# Designing a nanobody against PetF

A methionine sits in a surface loop of PetF, flanked by glycines, with a valine and a pair of tyrosines elsewhere in the same binding site. PetF, here from the Terrabacteria group, is our target, and the binder is a 118-residue nanobody. All structures and effects described here come from computation, not from experiment.

Target: MSQTYTVEFHNQGNIQTVEVPEDKQILQAALDAGIKLPNSCNAGVCTTCAAKIIEGEVDQREGMGLSPELQAEGYVLLCIAYPRSNLKLIPGKEDEVYDRQYPQTS

Starting nanobody: QVQLQESGGGLVQAGGSLRLSCAASGTISHIDLMGWYRQAPGKEREFVATIFNTGTTNYADSVKGRFTISRDNAKNTVYLQMNSLKPEDTAVYYCAVDVREYRDTAYWGQGTQVTVSS

Residues are numbered sequentially along each chain, not by an antibody scheme. That methionine is the target's Met64, and the nanobody surrounds it with Leu33, Tyr37, Phe47 and Thr50. Every substitution is in the binder, and each mutant is built on and compared with the reference, the best design so far.

1. With Leu33Trp and Asn58Tyr, the binder is predicted to hold the target far less firmly. In the reference, Leu33 in CDR1 rests against the target's Val45 and Met64, and Asn58 in CDR2 against its Pro68. The mutant yields no reliable model of the complex. Either larger ring could crowd the interface, but the pair cannot tell us which.

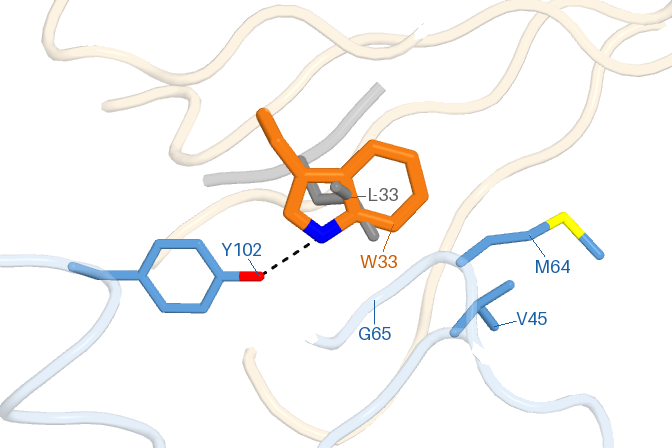
Leu33Trp near the target's Val45, Met64, Gly65 and Tyr102, with the old side chain gray, the new one orange and target residues blue. Throughout, dashed lines are the polar contacts of just the one model drawn; a bond that most other predictions lack is treated as absent in the text.

2. The sequence containing Asp32Met and Ala106Trp is predicted to bind much more loosely. Asp32 in CDR1 normally hydrogen-bonds to the target's Tyr98 and leans on its Tyr102, while Ala106 in CDR3 touches its Val45. Methionine gives up the carboxylate, and tryptophan needs far more room than alanine. With no trustworthy pose, the new contacts are unknown.

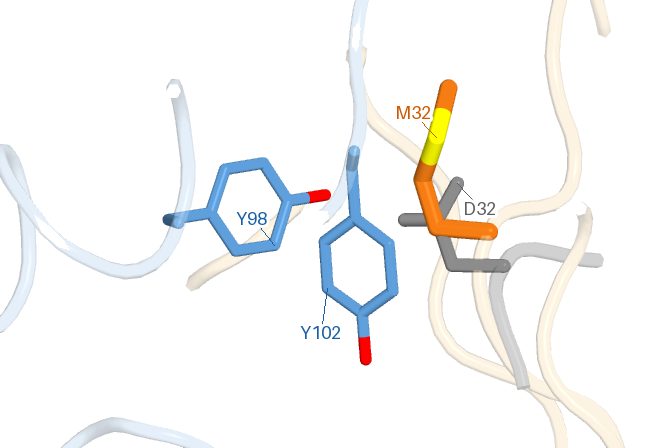
Asp32Met beside the target's Tyr98 and Tyr102.

3. In the presence of Ala106Leu, predicted binding appears greatly diminished, and the complex again cannot be modelled with confidence. Leucine might seem a natural partner for the target's Val45, but alanine already reaches it. The likely lesson is that this spot has room for little more than a methyl group.

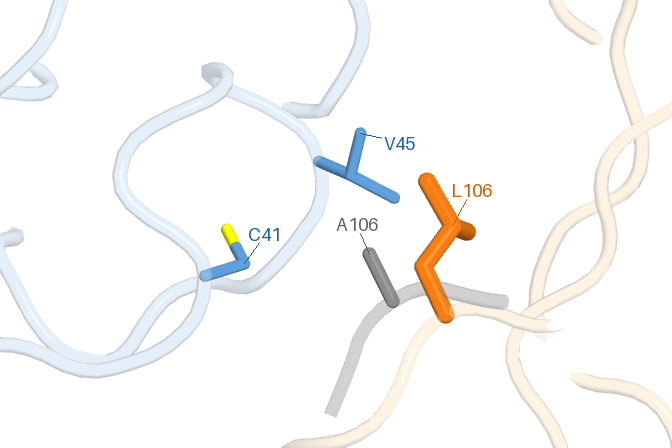
Ala106Leu near the target's Cys41 and Val45.

4. Modelled engagement of the target by the Asp32Met mutant persists about unchanged. Methionine keeps the contact with the target's Tyr102 but loses the hydrogen bond to its Tyr98. The binder's Asp98 takes over that bond and its Arg100 bonds to the target's Tyr102 backbone, although its Thr54 leaves the target's Pro103. These trades seem to cancel, which points to Ala106Trp as the likely problem in mutant 2.

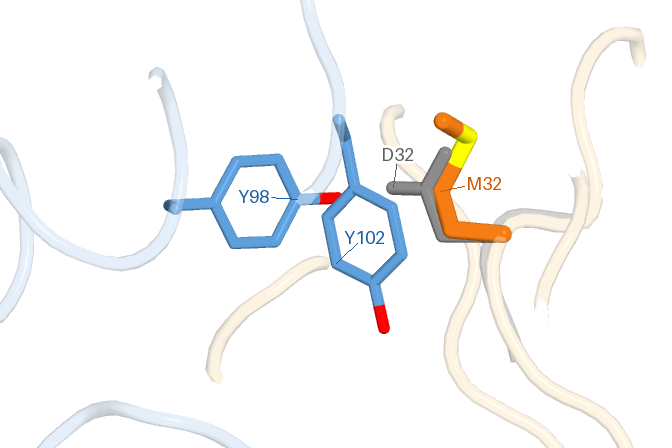
Asp32Met with the target's Tyr98 and Tyr102.

5. Asn58Asp leaves the nanobody a stronger binder by prediction, and this mutant becomes the reference. Aspartate is nearly the same shape as asparagine and sits against the target's Pro68 just as before. Elsewhere, the binder's Ala96 comes into contact with the target's Met64. The added charge finds no evident partner, so the contacts do not fully explain the gain.

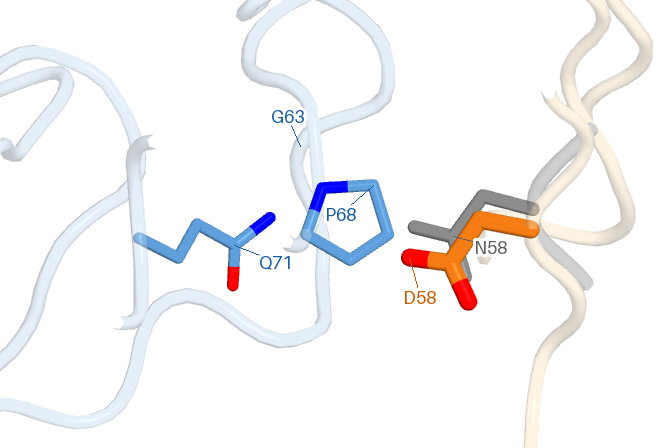
Asn58Asp near the target's Gly63, Pro68 and Gln71.

6. With Leu33Thr, the binder is expected to hold the target less firmly. Threonine still touches the target's Met64 and gains packing and a hydrogen bond with its Tyr102, but no longer reaches Val45. The binder's Tyr37 and Ala96 pick up that valine, while Tyr37 loses a hydrogen bond to the target's Glu62 backbone. A short polar side chain apparently serves this greasy patch less well than leucine.

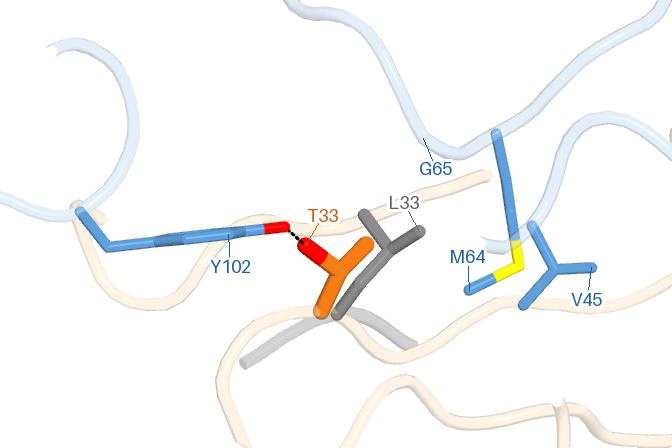
Leu33Thr among the target's Val45, Met64, Gly65 and Tyr102.

7. The sequence containing Leu33Phe is computed to bind far more loosely. Where leucine spans the target's Val45 and Met64, phenylalanine gives no dependable pose. Both are hydrophobic, so size and shape are the probable issue: a rigid ring may not fit where a branched chain does.

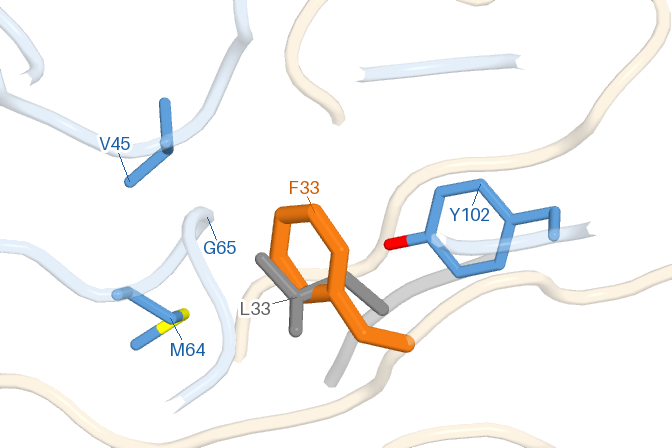
Leu33Phe near the target's Val45, Met64, Gly65 and Tyr102.

8. In the presence of Thr50Lys, modelled binding appears diminished. Thr50 in CDR2 lies against the target's Met64 and hydrogen-bonds to its backbone. Lysine does both and adds a bond to the backbone of the target's Leu66. However, the binder's Phe52 loses the target's Gly65 and Leu66, and its Leu33 loses Val45. The long side chain seems to buy its extra bond at the expense of its neighbors' packing.

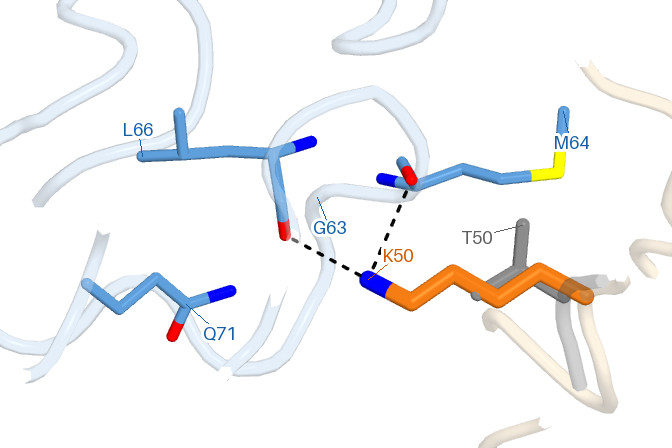
Thr50Lys near the target's Gly63, Met64, Leu66 and Gln71.

9. Predicted engagement by the mutant carrying Gly35Asn and Asp104Ile wanes sharply, and no credible complex emerges. Gly35 in CDR1 only grazes the target's Met64. Asp104 in CDR3 makes a backbone hydrogen bond with the target's Ser40 and another bond with its Thr48, though it lies near the like-charged Glu94. Isoleucine removes that repulsion along with any side-chain hydrogen bonding, while asparagine may crowd the methionine. Either could be responsible.

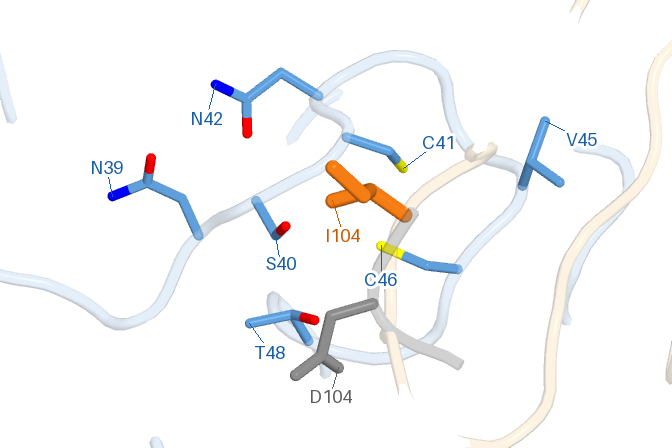
Asp104Ile, laid onto the earlier design's pose, near the target's Ser40, Cys41, Val45, Cys46 and Thr48.

10. Asn53Gln leaves the nanobody an about equally good binder in the model. Asn53 in CDR2 just brushes the target's Gln101 and Tyr102, and the longer glutamine settles against that tyrosine. The added contact seems too peripheral to matter, and the reference stays.

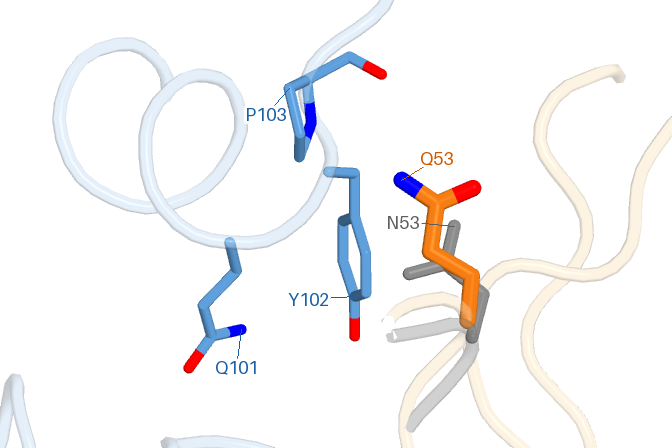
Asn53Gln beside the target's Gln101, Tyr102 and Pro103.

11. With Phe52Ile, the binder's predicted hold on the target is far weaker, and its placement becomes uncertain. Phe52 in CDR2 bridges two parts of the target, the loop from Gly65 to Ser67 and the stretch holding Gln101 and Tyr102. Isoleucine is also hydrophobic but probably lacks the reach and flat face to cover both.

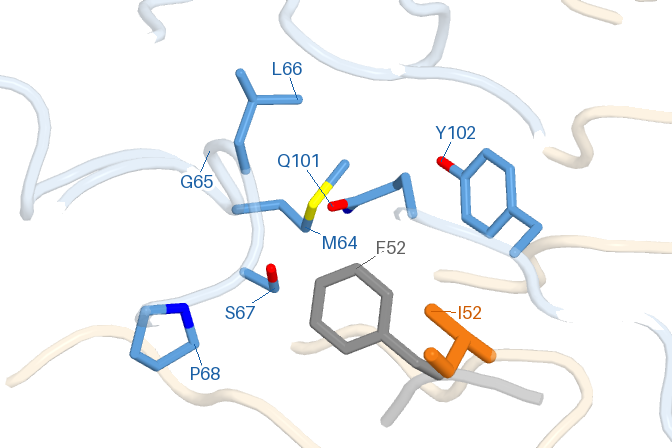
Phe52Ile near the target's Met64 to Pro68 stretch, Gln101 and Tyr102.

12. The sequence containing Asp98Leu and Thr105Ser, both in CDR3, is predicted to bind much more tightly, and becomes the reference. Asp98 hardly meets the target's Val45 and Cys46, whereas leucine nestles against both and against the target's Tyr102. Binder position 105 makes no lasting contact before or after. The binder's Leu33 shifts from Val45 to that tyrosine, and its Asp32 gains packing on the target's Tyr98. Its Asp104 loses both the bond to the target's Thr48 and the unfavorable closeness to Glu94. Replacing a charge with a hydrocarbon on a nonpolar surface is a plausible explanation, but neither substitution is tested alone, so the credit belongs to the pair.

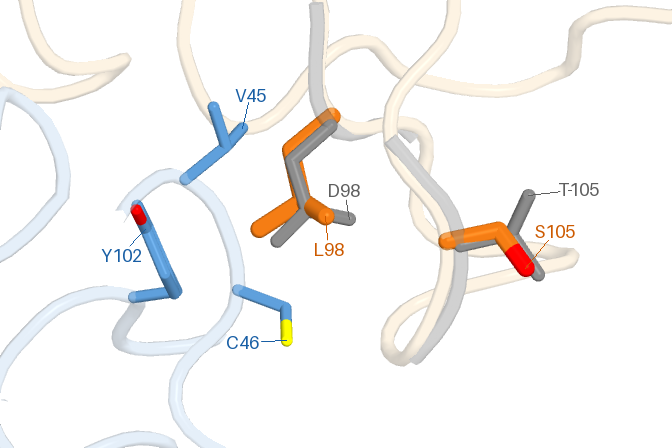
Asp98Leu and Thr105Ser, with the target's Val45, Cys46 and Tyr102.

13. In the presence of Ser29Asp, computed binding appears essentially unaffected. Neither residue at this CDR1 position keeps in touch with the target, so the new charge presumably faces solvent. The binder's Arg45 loses its hydrogen bond to the target's Ala43 backbone at no clear cost. The substitution is not kept.

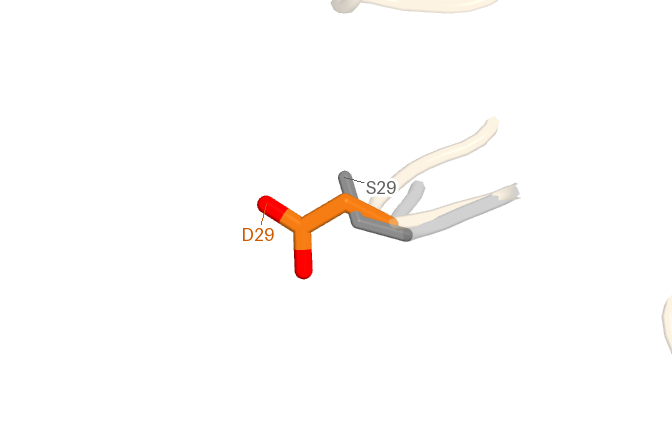
Ser29Asp, with no target residue close enough to be drawn.

14. Engagement by the mutant carrying Gly35Asp and Phe52Gln is predicted to fall steeply, with no convincing pose. Aspartate puts a charge where glycine skims the target's Met64, and glutamine removes the ring that spans the target's Gly65 loop and Tyr102. Mutant 11 suggests that losing the ring could be enough, so the effect at position 35 remains unresolved.

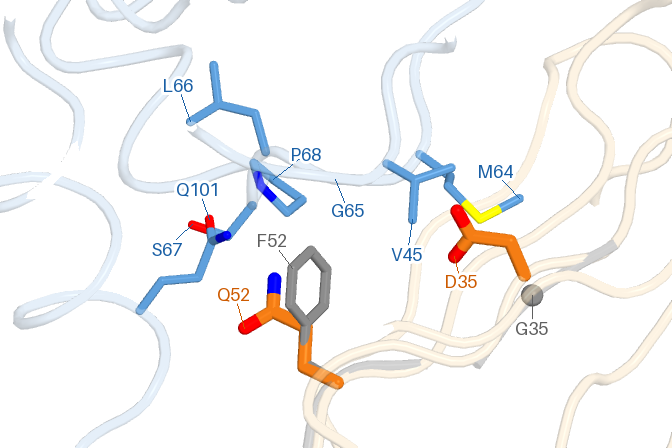
Phe52Gln and Gly35Asp, laid onto the earlier design's pose, near the target's Val45, Met64 to Pro68, and Gln101.

15. Tyr102Asp leaves predicted binding about as good as before. This is the binder's own Tyr102, in CDR3, and neither it nor the aspartate has a stable target contact, which likely explains the tolerance. The bond from the binder's Arg45 to the target's Ala43 again disappears, and the reference is unchanged.

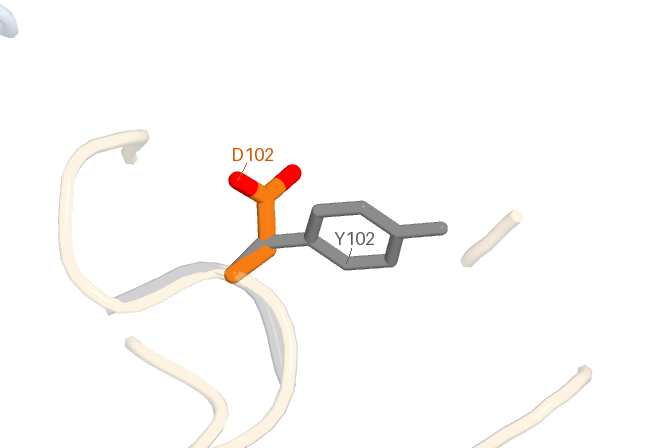
The binder's Tyr102Asp, with no target residue near enough to be drawn.

16. With Arg100Phe, the binder is expected to hold the target much less firmly, and no reliable complex is found. Arg100 in CDR3 has only a glancing contact with the target's Tyr98, so contacts do not explain so large a loss. The arginine may matter through its charge or through the shape of the loop.

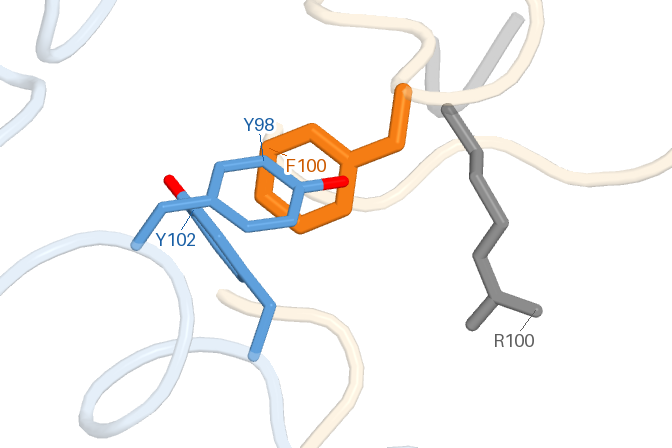
Arg100Phe, laid onto the earlier design's pose, near the target's Tyr98 and Tyr102.

17. The sequence containing Leu33Phe, now built on the reference with Leu98 and Ser105, is again predicted to bind far more loosely. This time there is a pose to inspect. The ring keeps leucine's contacts with the target's Met64 and Tyr102 and adds Val45 and Gly65, while the binder's Asn53 gains packing on that tyrosine. But the binder's Thr50 loses its hydrogen bond to the Met64 backbone, its Ala96 leaves Met64, and its Phe47 leaves the target's Glu62. The ring seems to make its own contacts by prying its neighbors away.

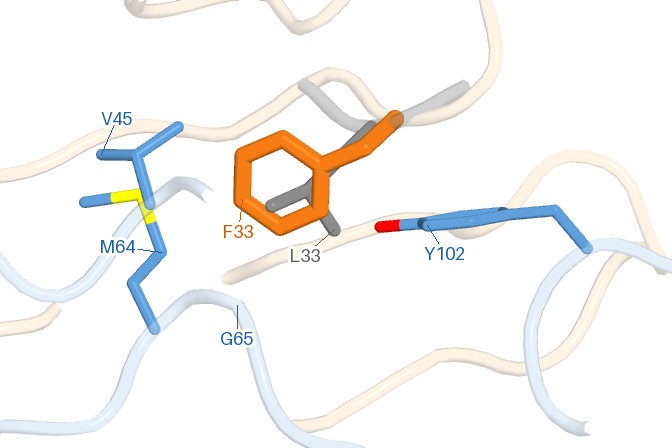
Leu33Phe among the target's Val45, Met64, Gly65 and Tyr102.

The best design overall is mutant 12, which carries Asn58Asp, Asp98Leu and Thr105Ser. It is predicted to bind far better than the starting nanobody, although confidence in its modelled interface is only moderate.

Final nanobody: QVQLQESGGGLVQAGGSLRLSCAASGTISHIDLMGWYRQAPGKEREFVATIFNTGTTDYADSVKGRFTISRDNAKNTVYLQMNSLKPEDTAVYYCAVLVREYRDSAYWGQGTQVTVSS

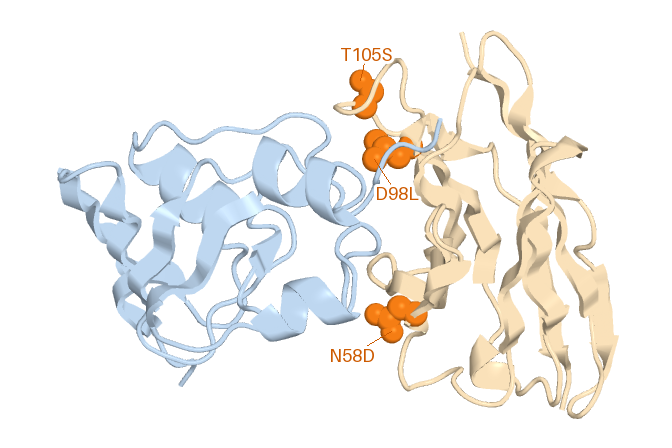
The final complex, with the target pale blue, the binder pale orange and the side chains that differ from the start as orange spheres.

The predictions favor a binder that fits closely around the target's Met64, using Leu33, Tyr37, Phe47, Thr50 and Ala96, with hydrogen bonds to the backbone of that loop. Position 33 does best with a medium-sized aliphatic side chain, position 50 with compact threonine, and position 52 with an aromatic ring that spans the Gly65 loop and the target's Tyr102. The target's Val45 and Cys46 suit nonpolar partners: Leu98, which arrives together with Ser105, meets both, while small Ala106 and framework Trp108 cover the valine.

Among the polar positions, aspartate is favored over asparagine at 58, and Arg100 is worth keeping. The binder's Arg103 forms salt bridges with the target's Glu94 and Asp95, though it is never varied. Positions 29, 32, 53 and 102 tolerate the substitutions tried. The models argue against extra bulk at 33, 50 and 106, against losing the ring at 52, and against any new contact that costs the neighboring residues theirs.